The target is an HTH arsR-type domain-containing protein from Bacillaceae.

Target sequence: MVNLYKLLADPTRKKILSLTAKREYTQKELVSSFDMSQPGIKKHIDMLIDEKLLLIRREGKYNYYRLNQSLFEKEAIQAKKEINHILKSKLDRLNDFLEEE

Starting nanobody, numbered sequentially along the chain: QVQLVESGGGSVQAGGSLRLSCAASGNILSFATMGWFRQAPGKEREGVAALTTPYGSTYYADSVKGRFTVSLDNAKNTVYLQMNSLKPEDTALYYCAAGLLYDAGRPLPPDEYDYWGQGTQVTVSA

Here is the predicted structure of the unmutated complex.
Amino acid sequence: MVNLYKLLADPTRKKILSLTAKREYTQKELVSSFDMSQPGIKKHIDMLIDEKLLLIRREGKYNYYRLNQSLFEKEAIQAKKEINHILKSKLDRLNDFLEEE
Amino acid sequence: QVQLVESGGGSVQAGGSLRLSCAASGNILSFATMGWFRQAPGKEREGVAALTTPYGSTYYADSVKGRFTVSLDNAKNTVYLQMNSLKPEDTALYYCAAGLLYDAGRPLPPDEYDYWGQGTQVTVSA
Repeated sequence: MVNLYKLLADPTRKKILSLTAKREYTQKELVSSFDMSQPGIKKHIDMLIDEKLLLIRREGKYNYYRLNQSLFEKEAIQAKKEINHILKSKLDRLNDFLEEE
Repeated sequence: QVQLVESGGGSVQAGGSLRLSCAASGNILSFATMGWFRQAPGKEREGVAALTTPYGSTYYADSVKGRFTVSLDNAKNTVYLQMNSLKPEDTALYYCAAGLLYDAGRPLPPDEYDYWGQGTQVTVSA
């Protein structure tokens, strides 16, 4: 299962996700979007690939990366549900307290 | 966890038709490609058909061109393989596969697909 919290904790990965949500990018284009070395960007791309958040179109010697939008949306909904569950738990305890009157 | 479940296999006489289904537990638009493979006893697994998502470009092995059609139903989260004019040499265990990579220059080999179903048997009698 994708750990969206870990992936979004890093600003570089957040920007890669944001860029690839708009269109396909090559690794060279992604590198040029950051003040960072090509091996540094490659590491972040590989982490996103390992979590299946990038889809890849290979054409000749180039890979074109795009956001796995369906998976990202699914994981974002799941993360929102987890946060809401935590908040509901606190509200339920408050409601229980108020009902003891 | 992605699960792929094939169905629609069975026995048929030569010249007959079958439609295989591959139901995915997740959204199939989360993959770059969906493929059908087959493996006959004693042979290597071979690619039969594939399609890209979301654009729907298709590939067919030469041995099945004109007879087989791969298609996608986004609403049912299902990929189909329509098999017409079946021949005894089409007899095999048929597998559905899904991948996060699409290669515009060649069909992907089995080891470049990320998820596999357990297969459905197709038997074509003379």

All structures and outcomes described here were computed, and none was measured.

## Mutant 1

L29V+T53I+E112D altered the binder's L29, which grazed target L55, N68 and S70; T53, which had a backbone hydrogen bond to target R66; and E112, which formed a salt bridge with target R58. Predicted affinity decreased sharply. No reliable binding pose emerged, leaving the responsible swap unidentified.

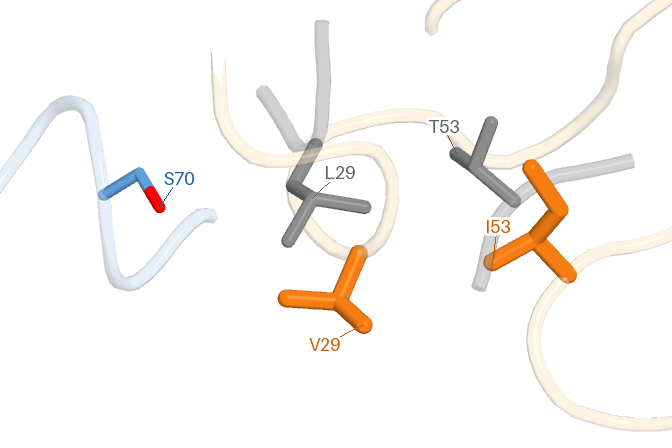
L29V+T53I near target S70, with old side chains in gray, new ones in orange and target residues in blue. Each close-up shows one of several predicted models, with close polar atoms joined by dashes; some don't hold up in repeat predictions, and the text doesn't count them.

## Mutant 2

In F31M+Y102N, two aromatic residues were replaced. F31 lay at the edge of target L55, while Y102 packed against target R57 and made backbone hydrogen bonds with I56 and R58. The mutant came out far behind in the prediction. It could not be placed with confidence, perhaps because the rings had helped shape the binding loops.

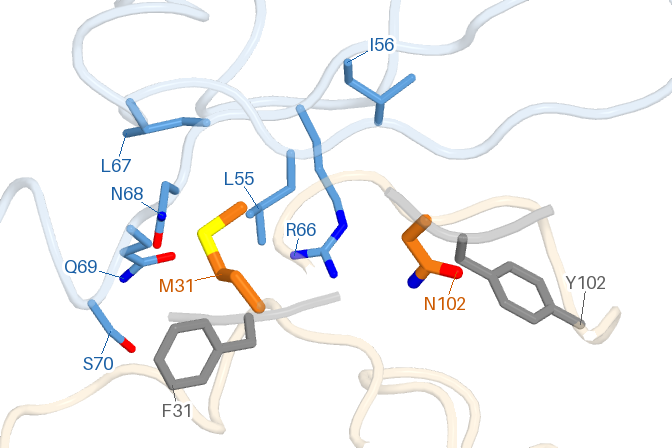
F31M+Y102N overlaid on the parent pose, with target L55, I56 and R66 to S70.

## Mutant 3

L29D+A104V changed the peripheral L29 and CDR3 residue A104, which rested on target E59 and shared a backbone hydrogen bond with R58. The pair was predicted to be beneficial and became the parent sequence. V104 kept both contacts and also reached target R57, whereas D29 remained peripheral. The branched valine may have filled the space better, offsetting the loss of T53's bond to target R66 and D103's packing on target R58.

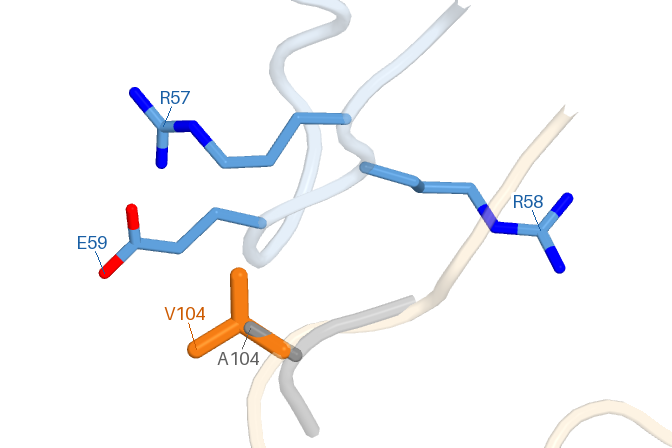
A104V with target R57, R58 and E59.

## Mutant 4

L100H+P109A+E112S involved L100, which packed on target K52 and L55 and bonded to the I56 backbone; P109, which had no steady contact; and E112, the partner of target R58. A large decrease in affinity was predicted, and the parent sequence was kept. No dependable pose was found. Polar histidine may have suited the greasy patch poorly, but its effect was not isolated.

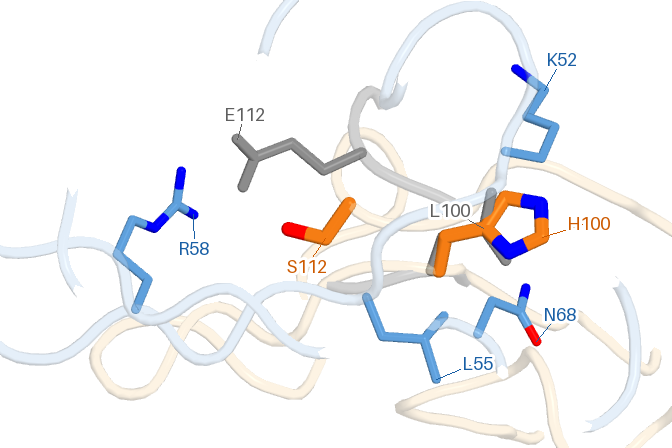
L100H+E112S overlaid on the parent pose, with target K52, L55, R58 and N68.

## Mutant 5

F31Y+V104G added a hydroxyl to the ring near target L55 and removed the side chain lying on target R57 and E59. This was predicted to be strongly deleterious. The binder's placement became uncertain, possibly because glycine both gave up packing and loosened the backbone bonded to target R58.

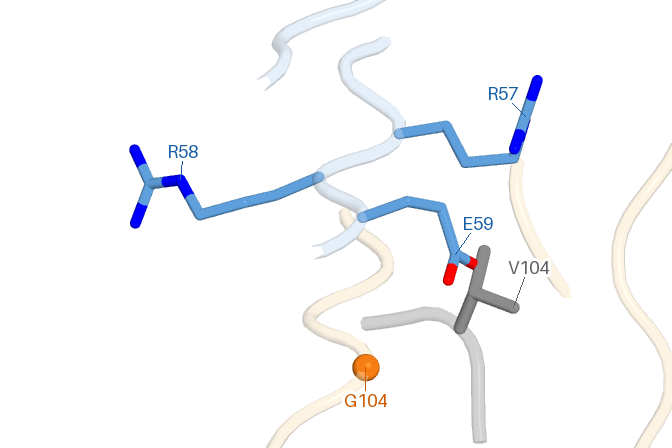
V104G with target R57, R58 and E59.

## Mutant 6

L100Y+L101T+D111E replaced the leucine on target K52 and L55, the leucine on target I56 and R58, and an aspartate without a steady partner. Predicted affinity was essentially unchanged, so the parent sequence stayed. Y100 and T101 reproduced the leucines' contacts, suggesting that neither site required that exact shape. N27 traded packing on target S70 for a hydrogen bond, and D103 again leaned on target R58.

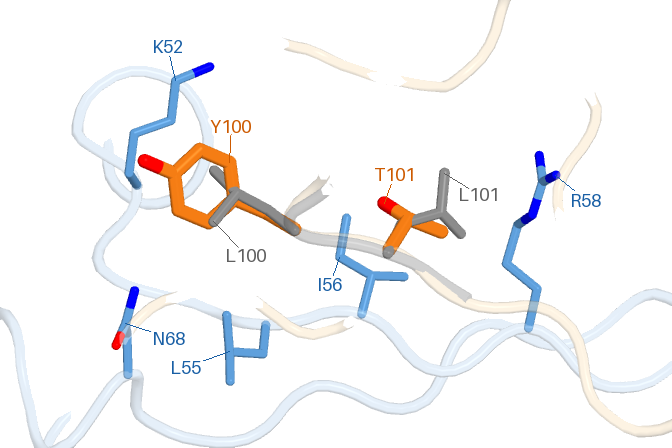
L100Y+L101T with target K52, L55, I56, R58 and N68.

## Mutant 7

D103E+V104G+E112S changed both acids that formed salt bridges with target R58, along with the valine against target R57 and E59. The prediction put this mutant far behind. Without a trustworthy pose the cause was unclear, although V104G, shared with mutant 5, was a plausible contributor.

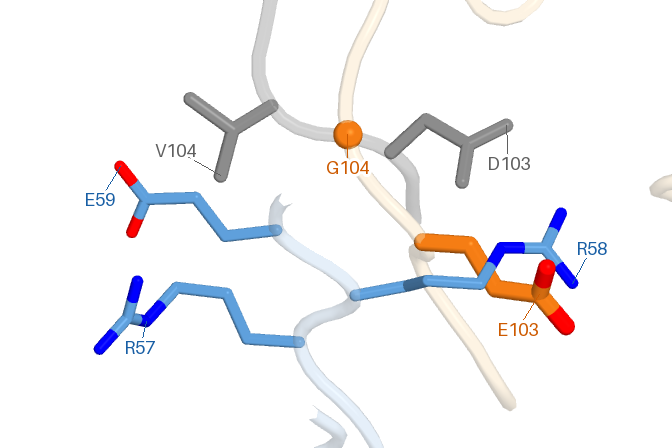
D103E+V104G overlaid on the parent pose, with target R57, R58 and E59.

## Mutant 8

D29N+S30Y+Y115D altered the peripheral D29; S30, which had a backbone hydrogen bond to target N68; and Y115, which brushed target K52. The swaps were predicted to be neutral and were not retained. Y30 kept the bond and spread over target S70, L71 and K74, while D115 formed a salt bridge with target K52. N27 lost its packing on target S70, and D103 regained its packing on target R58. The added contacts may have been too exposed to matter.

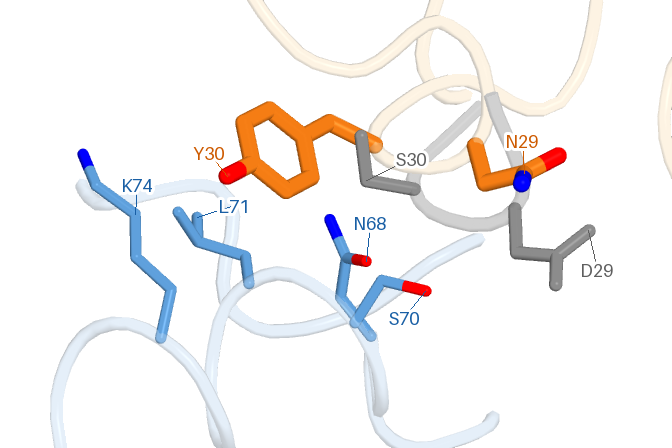
D29N+S30Y with target N68, S70, L71 and K74.

## Mutant 9

N27S+L100M shortened the residue packed on target S70 and exchanged the leucine on target K52 and L55. The mutant finished level with the parent sequence in the prediction and was set aside. S27 scarcely reached S70, but M100 preserved the leucine's contacts, as would be expected of another hydrophobic side chain.

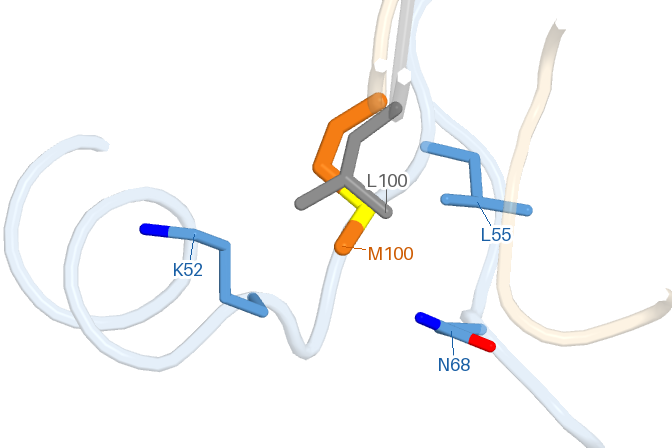
L100M with target K52, L55 and N68.

## Mutant 10

L100Y+L101T+P109S combined the earlier swaps facing target K52, L55, I56 and R58 with replacement of a proline that had no steady contact. Predicted affinity increased, and this became the parent sequence. Y100 and T101 kept the leucines' contacts, while S109 gained none. Binder T53 and P54 engaged target R66, and D103 packed on target R58. Since mutant 6 carried D111E instead of P109S, an indirect effect on loop shape may have made the difference.

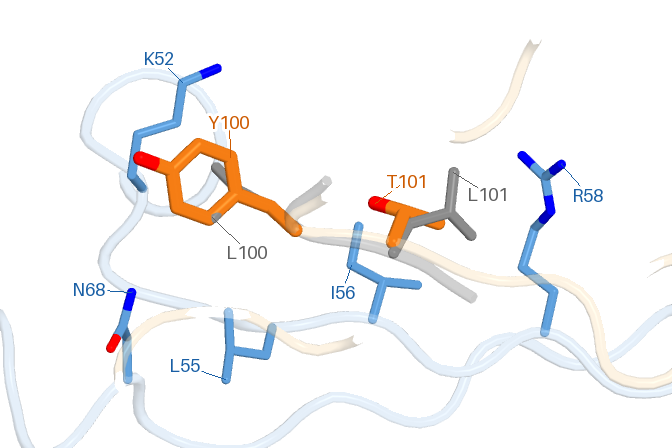
L100Y+L101T with target K52, L55, I56, R58 and N68.

## Mutant 11

T52S+G105D+D111E changed three binder residues, none of which touched the target consistently. It came out ahead in the prediction and was carried forward as the parent sequence. Only D105 gained a partner, hydrogen bonding to the backbone of target G60 and perhaps securing the end of the paired segment. Elsewhere, N27 bonded to target S70, A32 packed on target L55, and Y55 packed on target R57. Y102 lost its packing on R57, and T53 its bond to target R66. No single swap could be credited.

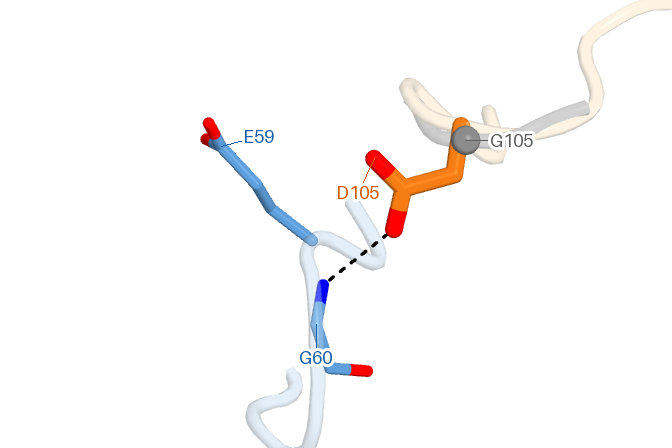
G105D with target E59 and G60.

## Mutant 12

Y102F+D105E removed the hydroxyl from the residue paired with the backbone of target I56 and R58, and lengthened the acid bonded to target G60. The combination was predicted to be deleterious and was dropped. All these hydrogen bonds persisted, so the contacts did not explain the decline.

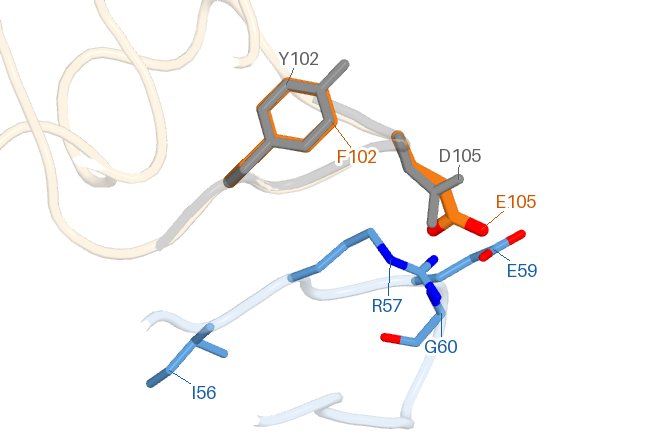
Y102F+D105E with target I56, R57, E59 and G60.

## Mutant 13

Y102E+D105E placed glutamate at the same two positions, opposite target I56, R58 and G60. Again predicted affinity decreased, leaving the parent sequence in place. The backbone bonds survived, E102 packed on target R57, and E105 lay against target E59. However, N27 lost its bond to target S70, and T101 its packing on target R58. The longer acid at 105 may have fitted less well in both mutants, though it was never tested alone.

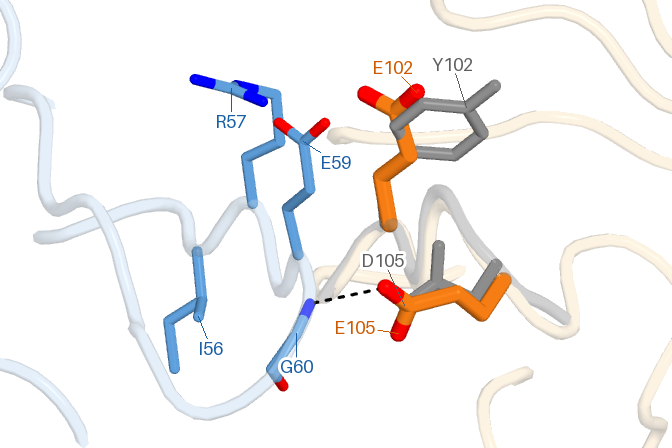
Y102E+D105E with target I56, R57, E59 and G60.

## Mutant 14

D103R+V104E+D105R rearranged the charges of three residues that had contacted target R58, R57 to E59, and G60, respectively. The mutant fell behind the parent sequence in the prediction. E104 gained a salt bridge with target R57, but R103 brought positive charge close to target R58, which lost its contacts with binder T101 and E112. R105 merely packed on target G60. Repulsion and the lost bonds probably outweighed the new ion pair.

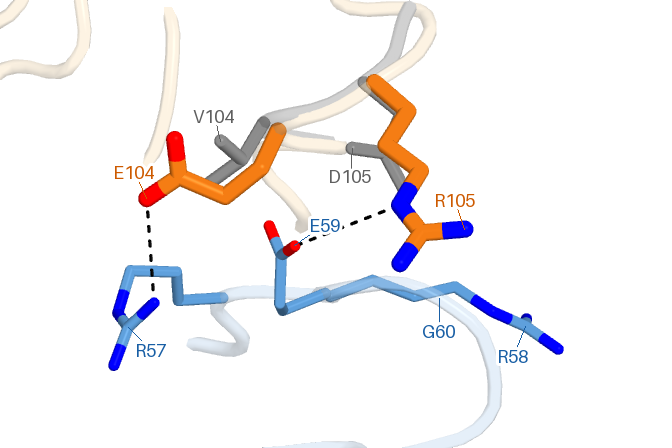
V104E+D105R with target R57 to G60.

## Mutant 15

D29L+D103Q+E112S removed three acids: one near target N68 and S70, one packed on target R58, and one salt-bridged to R58. The net effect was predicted to be neutral, and the parent sequence was retained. L29 remained peripheral and Q103 kept the packing, while S112 lost contact. The salt bridge therefore appeared dispensable in this background.

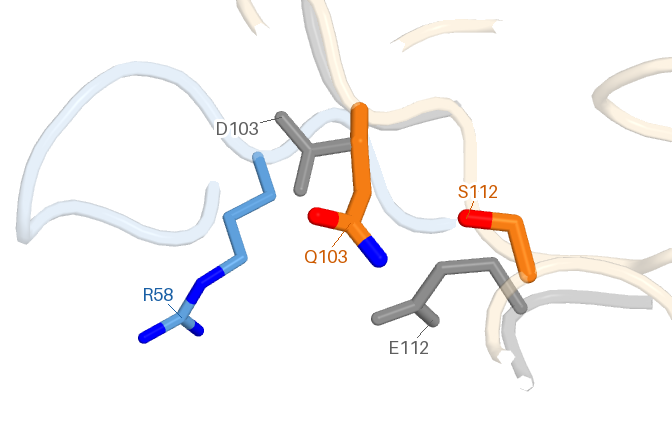
D103Q+E112S with target R58.

## Mutant 16

A32G+D103S+V104G trimmed the side chains resting on target L55, R58, and R57 and E59, respectively. Predicted affinity decreased steeply. As with both earlier V104G mutants, no convincing pose remained, suggesting a need for a side chain at 104, although other swaps always accompanied it.

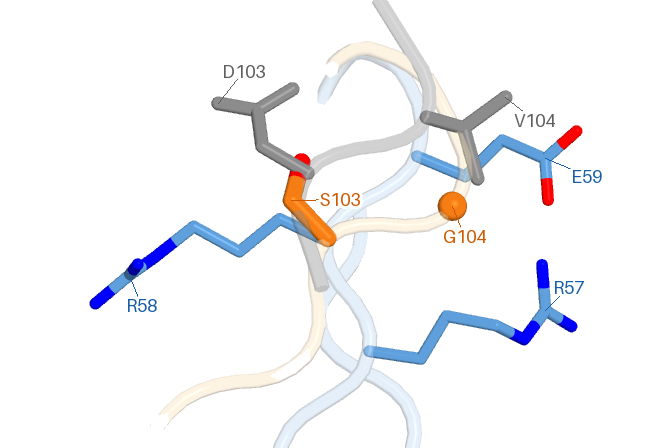
D103S+V104G with target R57, R58 and E59.

## Mutant 17

Y100P+E112S replaced the tyrosine on target K52 and L55 and the glutamate paired with target R58. The prediction was strongly unfavorable. P100 kept a backbone bond with target I56 but lost the packing, and A32 also left target L55. Binder D114 gained a salt bridge with target K52, while S112 had no partner. Because mutant 15 had tolerated E112S, the compact, rigid proline was the likelier cause.

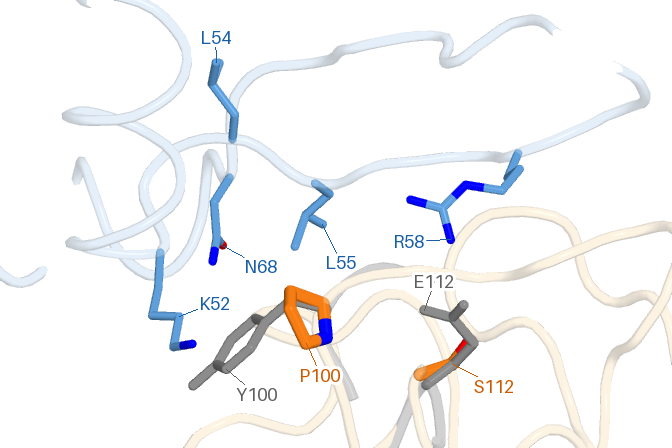
Y100P+E112S with target K52, L54, L55, R58 and N68.

## Design preferences of the target

Mutant 11 was the best overall, carrying L29D+T52S+L100Y+L101T+A104V+G105D+P109S+D111E. It came out far ahead of the starting nanobody in the prediction, with moderate confidence in the modelled interface.

Final sequence: QVQLVESGGGSVQAGGSLRLSCAASGNIDSFATMGWFRQAPGKEREGVAALSTPYGSTYYADSVKGRFTVSLDNAKNTVYLQMNSLKPEDTALYYCAAGYTYDVDRPLSPEEYDYWGQGTQVTVSA

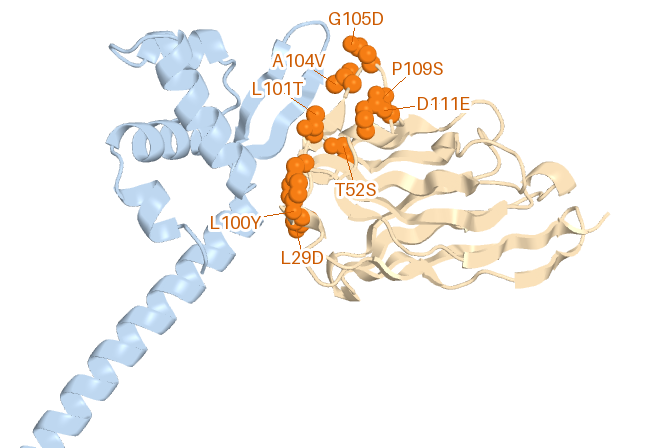
The final complex, with the target in pale blue, the binder in pale orange and side chains differing from the start as orange spheres.

The predictions favored a CDR3 that paired with the target's strand through backbone hydrogen bonds from binder positions 100, 102 and 104 to target I56 and R58. Position 100 suited a sizable hydrophobic or aromatic side chain (leucine, methionine or tyrosine) over target K52 and L55, and 101 accepted leucine or threonine. The best design had tyrosine at 102, valine at 104 against target R57 and E59, and aspartate at 105 bonded to target G60. Position 103 tolerated aspartate or glutamine beside target R58, and the E112 salt bridge appeared optional. CDR1 added contacts with target L55, N68 and S70, and CDR2 with target E24, R57 and R66.

Although all were tested in combinations, the predictions argued against glycine at 104, proline or histidine at 100, arginine at 103, and replacing F31, Y102 or D105. Extra contacts at the rim brought no clear predicted gain.